This site on alginate lyase poses a mixed chemical problem. It is built mostly from loops, where acidic and basic side chains lie beside cysteines, exposed backbone and small hydrophobic patches, so a binder has to satisfy charged, polar and greasy groups at close quarters. The binder here is an antibody Fv with a heavy chain (HC) and a light chain (LC). All structures and outcomes below are computed predictions, and none comes from an experiment.

Target sequence: MNFIVIVRNSEECEMALEMRESCERCAVSLTADGPASICSFECTFCPDCTAAMASACPNCGGELVVRPRRKVA

Starting design: VH: QVQLVQSGAEVKKPGASVKVSCKASGYTLDFSNSHWVRQAPGQGLEWMGYINLEYQAIKYNEKFKGKATMTSDTSASTAYMELSSLRSDDTAVYYCARTDGFFFGTMDYWGQGTTVTVSS VL: DIVMTQSPSTLSASVGDRVTITCKASQSIFRRTAWYQQKPGKAPKLLISDASNLESGVPSRFSGSGSGTEFTLTISSLQPDDFATYFCQQSLHNTVTFGQGTKLEIK

Predicted complex (target, then binder):
């Protein structure tokens, strides 16, 4: 018997996006499937604060882009 | 001039509860985040969490989940913190603090502190 | 958790001295740092926000600098009123951590 069963652990993306639950400027609650923006360091802001900051992260100075929404199974 | 006024000192026996209040005076609705910070005798500052008075959002330092309960009365500009099942190591000064405006965590205004003493 | 490590724990200095207190963060916190002064029996008082912004009413002999993981509070010419304990603070990602404090003794 020479069958080799290879089990890939596909549930773990080693560098998963951190789905922060509060705006880092105003502290309003954020959901993983709701609207938010992130910078390249994953600082996370609500849509209203993103607009007020002209889509620029106040921490790193980089762009804020729409955060991908995470589906909850 | 903005002031945060806390309720007076409390002496409690182990197992009791205490509710500390923090009322803002002399200012507007601009203060949306109310923080709680404790300082045990001779020790440093320890952040317990915050409550957002506008959105009623709450975040606890994990260490204090189950010990502390934060609530607010927005119409009275008052934040509350209740400590349950008091133990002698809950003896500390408890401060409220609020941020002014732009960022969440810079604590511009502090209450005078409420001393809670737990002794058997 | 982001750890803020202050040094020194205790500092003795004379009136007129230049004093520097250092705080290290366990990861980059950009400029999300504040400094507080606390006198015995009193609430903390905010001195510096955003690493270097001097708060209104704070004497200009106080200054803050740094970004990333290393931050300093400097008193350019120590005065008797500066005897106190000083705390750094981080506030990145809606959490707060204080350094353990530095007791400044004037002598």
């Amino acid at each position: 018997m020479n069958f080799i069963v290879i089990v890939r652990n596909s549930e773990e993306c080693e560098m998963a996006l951190e789905m922060r639950e509060s705006c880092e400027r105003c502290a309003v609650s954020l959901t993983a499937d709701g609207p938010a923006s992130i910078c390249s360091f994953e600082c996370t802001f609500c849509p209203d604060c993103t607009a007020a900051m002209a889509s620029a992260c106040p921490n790193c100075g980089g762009e804020l882009v729409v955060r991908p929404r995470r589906k909850v199974a | 001039q903005v002031q945060l006024v806390q309720s007076g000192a409390e002496v409690k026996k182990p197992g009791a509860s205490v509710k500390v209040s923090c009322k803002a005076s002399g200012y507007t609705l601009d203060f949306s985040n109310s923080h709680w910070v404790r300082q045990a005798p001779g020790q440093g500052l320890e952040w317990m969490g915050y409550i957002n008075l506008e959105y009623q959002a709450i975040k606890y330092n994990e260490k204090f989940k189950g010990k502390a309960t934060m609530t607010s009365d927005t119409s009275a500009s008052t934040a509350y913190m209740e400590l349950s099942s008091l133990r002698s190591d809950d003896t500390a000064v408890y401060y409220c603090a609020r941020t002014d405006g732009f960022f969440f965590g810079t604590m511009d205004y502090w209450g005078q502190g409420t001393t809670v003493t737990v002794s058997s | 958790d982001i750890v803020m490590t202050q040094s020194p724990s205790t500092l003795s200095a004379s009136v007129g001295d230049r004093v520097t207190i250092t705080c290290k963060a366990s990861q980059s916190i950009f400029r999300r740092t504040a400094w507080y002064q606390q006198k015995p029996g009193k609430a903390p008082k905010l001195l510096i926000s955003d690493a270097s912004n001097l708060e209104s009413g704070v004497p200009s002999r106080f200054s803050g600098s740094g970004s990333g993981t290393e931050f300093t509070l400097t008193i350019s010419s120590l005065q008797p009123d500066d005897f106190a304990t000083y705390f750094c603070q981080q506030s990145l990602h809606n959490t707060v951590t204080f350094g353990q404090g530095t007791k400044l003794e004037i002598k």

Numbering runs sequentially along each chain, with no antibody scheme applied. Binder residues carry HC or LC, and unprefixed residues belong to the target. At the start, HC Y50 and HC Y55 rest against A27 and V28, HC F102 against R25 and M53, and HC F103 against P58. The light chain engages through LC F30, LC R32, LC H93 and LC N94. Each mutant is made from the running best, initially this design.

Q: Does N to R at LC position 94 hurt or help predicted binding?

A: It hurts badly. In CDR-L3, LC N94 hydrogen-bonds to the backbone of C23. With arginine there, the binder cannot be placed reliably on the target. The much longer side chain may not fit so close to the target's loop. The asparagine stays.

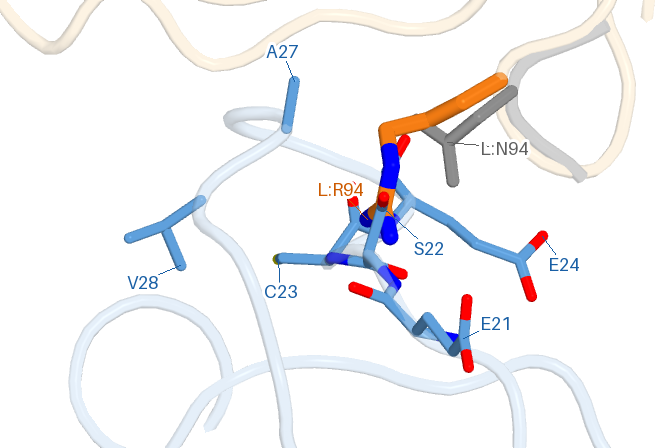
N to R at LC 94, overlaid on the earlier pose near S22, C23 and E24, with the old side chain gray, the new one orange and target residues blue. These views use one predicted model apiece and draw its polar contacts as dashes; the text goes by what most predictions agree on, which may be fewer bonds.

Q: Is the mutant with F to K at LC position 30 and H to R at LC position 93 predicted to bind more strongly?

A: No, it is predicted to bind more weakly and is dropped. LC F30 in CDR-L1 lies against F41, N59 and C60, while LC H93 in CDR-L3 hydrogen-bonds to R20 and E24 and touches C43. The mutant has no dependable pose, and the effects of its substitutions cannot be separated.

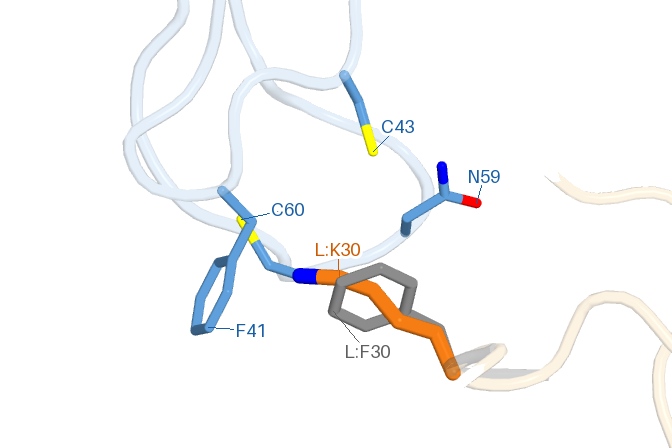
F to K at LC 30, overlaid on the earlier pose near F41, N59 and C60.

Q: Is F to P at HC position 104 expected to increase affinity?

A: Yes, an increase is expected. The phenylalanine in CDR-H3 only grazes E24, R25 and A27, whereas proline settles against E24 and R25. HC N52 also reaches A27, and HC F102 reaches P58. Proline's compact ring and restricted backbone may seat the loop better. This becomes the running best.

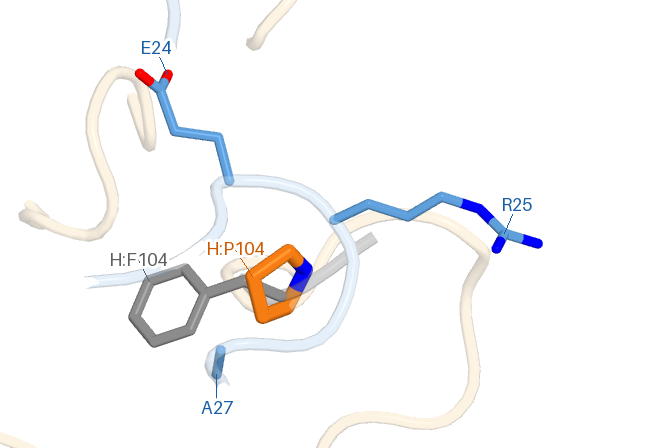
F to P at HC 104, with E24, R25 and A27.

Q: May I ask whether F to Q at HC position 102, with N to L at LC position 94, is bad news for binding?

A: Yes, the prediction is very bad news, and neither is kept. HC F102 in CDR-H3 contacts R25, M53 and P58, and LC N94 hydrogen-bonds to S22 and the C23 backbone. With both the aromatic ring and the small amide replaced, no trustworthy pose emerges. Either substitution could be responsible.

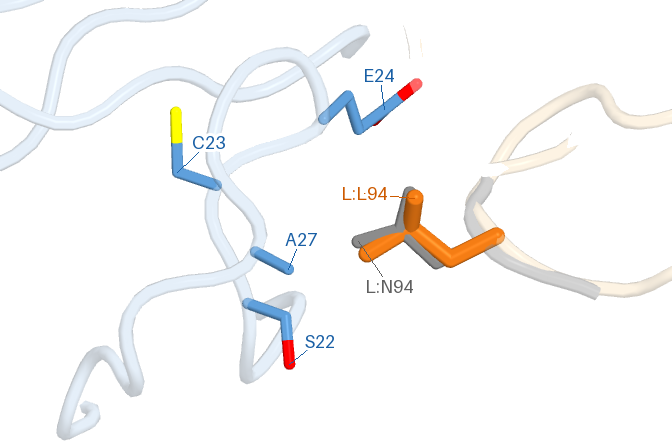
N to L at LC 94, with S22, C23, E24 and A27.

Q: Do E to R at HC position 54 and H to R at LC position 93 together hurt or help predicted binding?

A: Neither, so the running best stands. HC 54, in CDR-H2, makes no lasting contact before or after. LC R93 exchanges histidine's hydrogen bonds to R20 and E24 for a salt bridge with E24 and a hydrogen bond from its backbone to N59, but brings its positive charge near R20. The binder shifts, gaining contacts such as a hydrogen bond from HC Y55 to D48 and losing others, such as HC P104 against E24. Gains and losses may cancel.

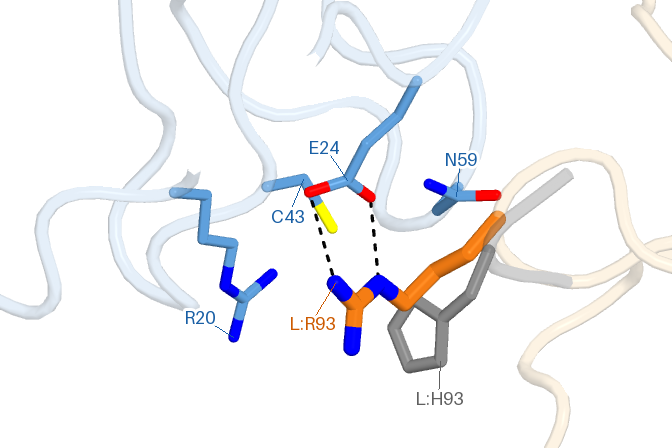
H to R at LC 93 near R20, E24, C43 and N59, with the old binder overlaid on the new pose.

Q: Is the mutant with only H to R at LC position 93 predicted to bind more strongly?

A: No, it is predicted to bind far more weakly and is discarded. The histidine that bonds to R20 and E24 is gone, and the binder's placement becomes uncertain. Repulsion from R20 may contribute. Comparison with the previous mutant implies that HC R54 compensates, although it has no direct contact to explain how.

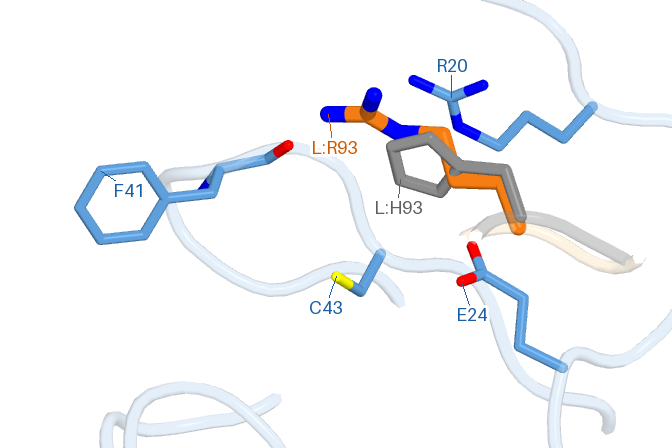
H to R at LC 93, overlaid on the earlier pose near R20, E24, F41 and C43.

Q: Is G to H at HC position 105 expected to increase affinity?

A: Yes, a gain is expected. Glycine at this CDR-H3 position has no stable contact, but histidine lies along R25 and hydrogen-bonds to the E24 backbone. Its flat, polar ring plausibly suits both jobs. HC N33 and HC Y50 gain hydrogen bonds to the backbone of R25 and A27 respectively, while some contacts lapse, including HC F102 with R25 and HC F103 with P58. HC H105 joins the running best.

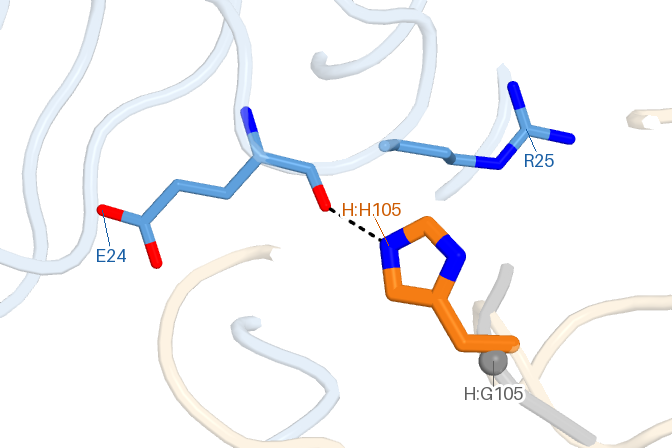
G to H at HC 105 near E24 and R25, with the old binder overlaid on the new pose.

Q: Would E to K at HC position 54, with H to R at LC position 93, be bad news for binding?

A: No, it is predicted to be good news, and both are carried forward. LC R93 gives up histidine's hydrogen bonds and sits near the like charge of R20. However, it forms a salt bridge with E24, touches C43, hydrogen-bonds to the E42 backbone and uses its own backbone to bond to N59. HC Y50 moves its hydrogen bond to the R25 backbone, and LC N94 loses its bond to C23. HC 54 still has no steady partner. Arginine at LC 93 thus seems to depend on context, perhaps on a positive residue replacing HC E54.

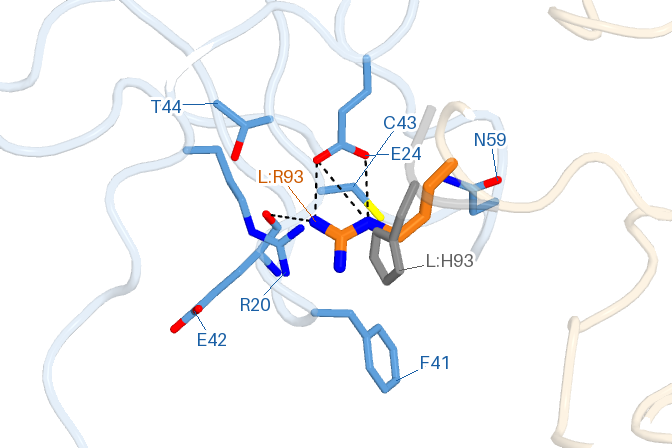
H to R at LC 93, with R20, E24, E42, C43 and N59.

Q: Do Y to K at HC position 55 and P to M at HC position 104 hurt or help predicted binding?

A: They hurt and are set aside. In CDR-H2, lysine replaces tyrosine's hydrogen bond to D48 with a salt bridge and touches V28 as well as C26. Methionine keeps proline's contacts with R25 and P58 and adds F45. These local gains do not explain the decline. LC R93, however, loses its hydrogen bonds to E42 and N59, so the pair may disturb the fit elsewhere.

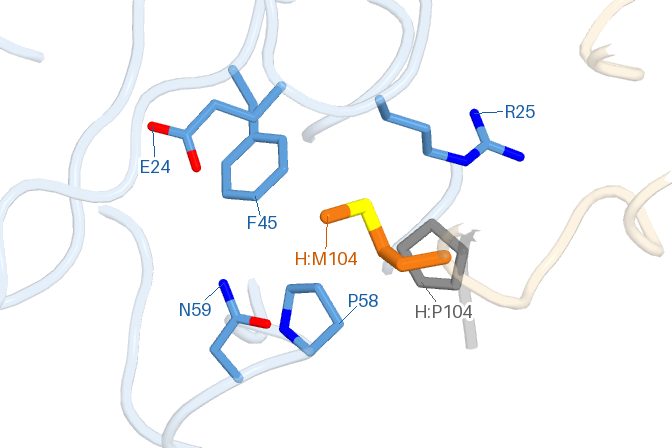
P to M at HC 104, with R25, F45 and P58.

Q: Is the mutant with S to M at HC position 34 predicted to bind more strongly?

A: No, predicted binding is comparable. Neither side chain at this CDR-H1 position engages the target consistently, which probably accounts for the indifference. Serine remains.

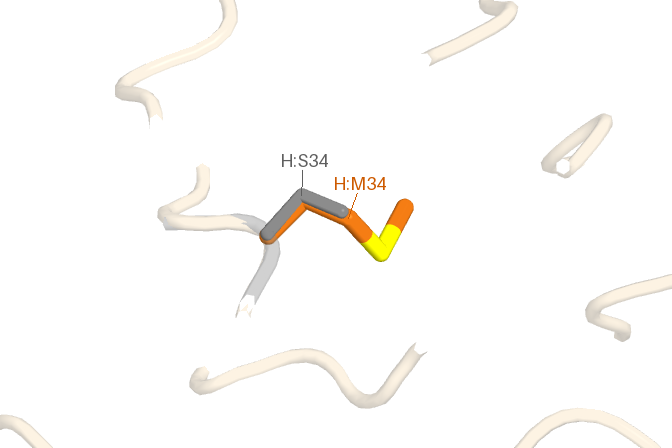
S to M at HC 34, with no target residue near enough to draw.

Q: Is T to L at LC position 33 expected to increase affinity?

A: No, no change is expected. This CDR-L1 residue has no lasting contact in either form, so leucine's extra hydrophobic surface presumably finds nothing on the target to cover. Threonine remains.

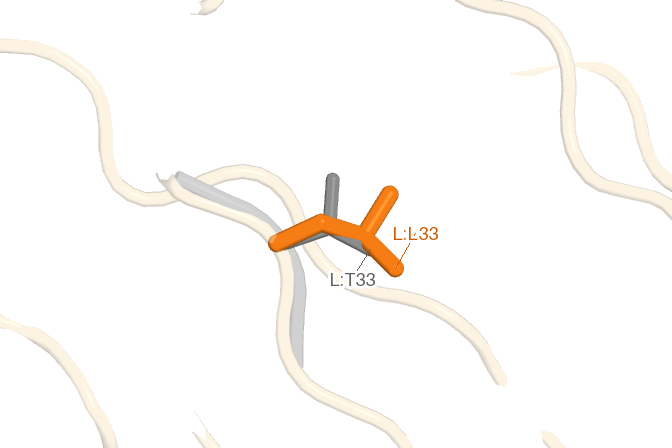
T to L at LC 33, with no target residue within drawing range.

Q: May I ask whether F to L at LC position 30 is bad news for binding?

A: Yes, it is predicted to be bad news. Leucine touches F41, N59 and C60 just as phenylalanine does, and HC F102 even gains A56 and P58, so the contacts alone give no explanation. A broad aromatic ring may cover this patch more closely than a smaller, branched side chain. Phenylalanine stays.

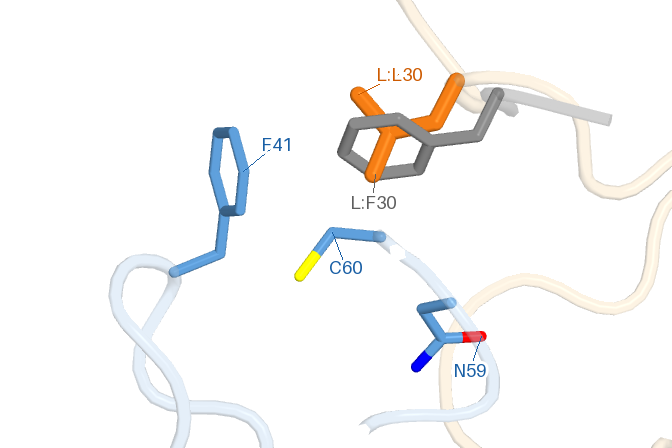
F to L at LC 30, with F41, N59 and C60.

Q: Do R to F at LC position 32 and R to Y at LC position 93 hurt or help predicted binding?

A: They hurt severely and are rejected. LC R32 in CDR-L1 hydrogen-bonds to N59, and LC R93 links E24, E42 and N59. The mutant docks differently, with LC F32 against R25, C49 and A52, and LC Y93 against A52 and A54, bonding to A52 backbone to backbone. Together the aromatics apparently cannot sustain the original polar network.

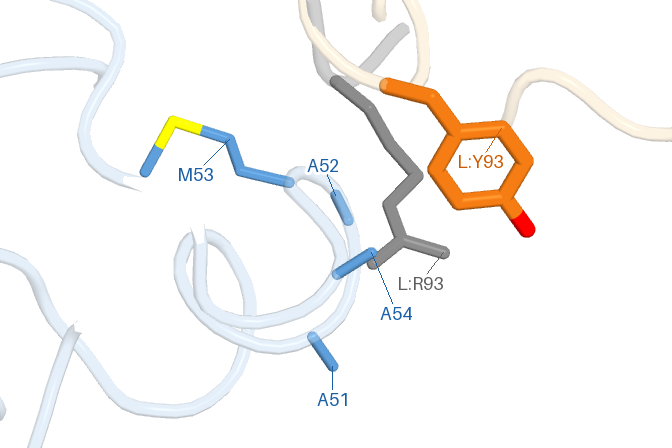
R to Y at LC 93 near A52, M53 and A54, with the old binder overlaid on the new pose.

Q: Is the mutant with Y to V at HC position 50 predicted to bind more strongly?

A: No, far weaker binding is predicted. HC Y50 in CDR-H2 covers A27 and hydrogen-bonds to the R25 backbone, while the valine mutant yields no reliable pose. Valine lacks the hydroxyl and is probably too short to span the gap. Tyrosine is retained.

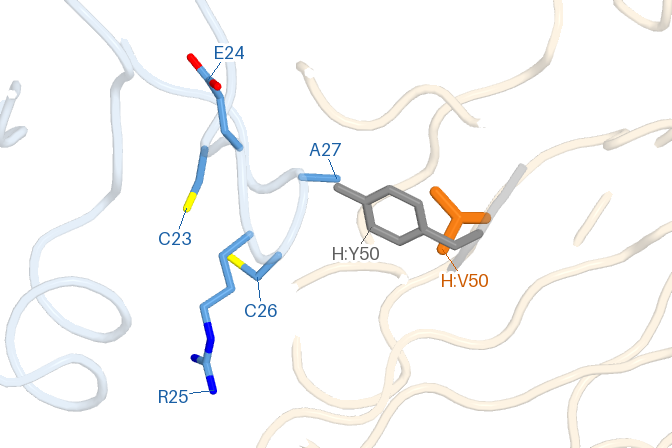
Y to V at HC 50, with R25, C26 and A27.

Q: Are T to E at HC position 99 and F to Q at HC position 102 expected to increase affinity?

A: Yes, an increase is expected, and both CDR-H3 substitutions enter the running best. Where threonine has no regular partner, HC E99 forms a salt bridge with R25, and the backbone of HC G101 now hydrogen-bonds to R25 too. Glutamine gives up phenylalanine's contact with M53. Charge pairing is the likely benefit, though neither substitution is tested alone.

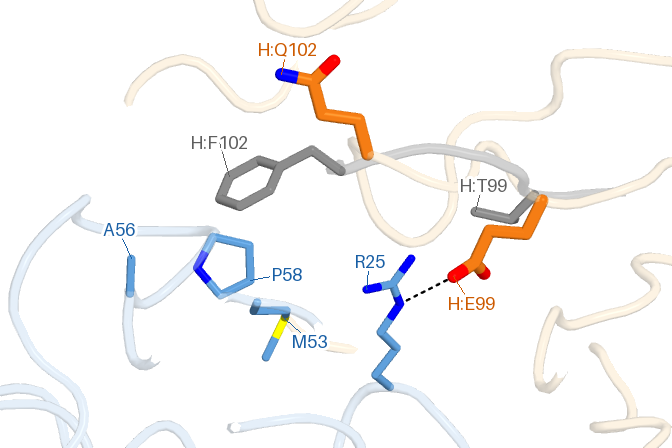
T to E at HC 99 and F to Q at HC 102, with R25, M53, A56 and P58.

Q: Would I to T at HC position 58, with G to P at HC position 101, be bad news for binding?

A: No, the prediction is neither good nor bad, and the pair is not adopted. HC 58 in CDR-H2 merely brushes A27 either way. Proline preserves the backbone hydrogen bond from HC 101 to R25, presumably through its carbonyl. A new salt bridge between HC K54 and D48 brings no evident net benefit.

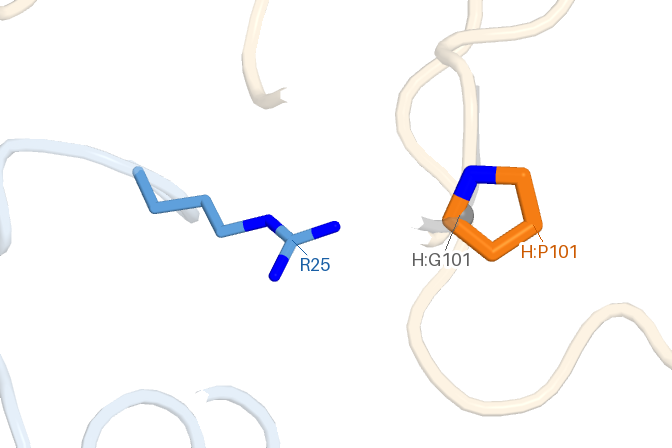
G to P at HC 101, with R25.

Q: Do F to M at HC position 31 and N to W at HC position 33 hurt or help predicted binding?

A: They hurt greatly, so the running best is unchanged. In CDR-H1, HC F31 leans on A52 and HC N33 hydrogen-bonds to the R25 backbone. The mutant cannot be positioned with confidence. Tryptophan may be too bulky for asparagine's place, but methionine could share the blame.

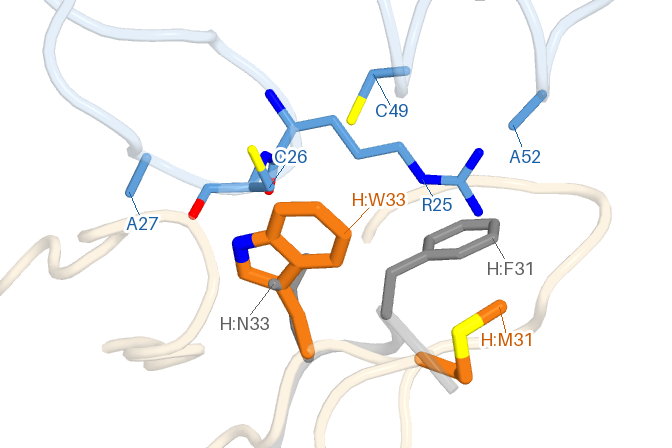
F to M at HC 31 and N to W at HC 33, overlaid on the earlier pose near R25, C26 and A52.

The overall best design carries HC K54, HC E99, HC Q102, HC P104, HC H105 and LC R93. It is predicted to bind far better than the starting design, with a confidently modelled interface.

Final design: VH: QVQLVQSGAEVKKPGASVKVSCKASGYTLDFSNSHWVRQAPGQGLEWMGYINLKYQAIKYNEKFKGKATMTSDTSASTAYMELSSLRSDDTAVYYCAREDGQFPHTMDYWGQGTTVTVSS VL: DIVMTQSPSTLSASVGDRVTITCKASQSIFRRTAWYQQKPGKAPKLLISDASNLESGVPSRFSGSGSGTEFTLTISSLQPDDFATYFCQQSLRNTVTFGQGTKLEIK

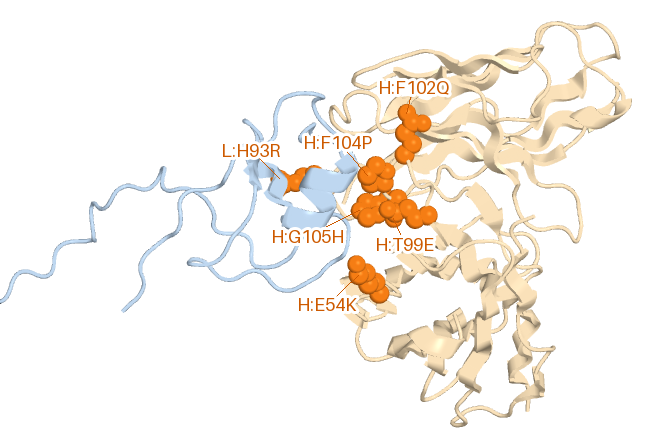
The whole final complex, with the target pale blue, the binder pale orange and side chains that differ from the start as orange spheres.

The predictions favor a binder that surrounds E24 and R25 and satisfies both their charges and their backbone. That means an acid at HC 99 facing R25, with compact proline at HC 104 and histidine at HC 105 alongside. Tyrosine at HC 50 and asparagine at HC 33 supply hydrogen bonds to the R25 backbone. Arginine at LC 93 pairs with E24, but it lies near R20 and holds up only in mutants that also have a basic residue at HC 54.

Around this core, the predictions favor an aromatic ring at LC 30 over F41, N59 and C60, and the small amide of LC N94. On the weaker evidence of paired substitutions, they also favor keeping HC F31, HC Y55 and LC R32. They argue against shrinking HC Y50 or LC F30, putting arginine at LC 94, or replacing polar contact residues with bulky hydrophobic ones, and they show no gain from the hydrophobic substitutions at HC 34 and LC 33, which lie outside the interface.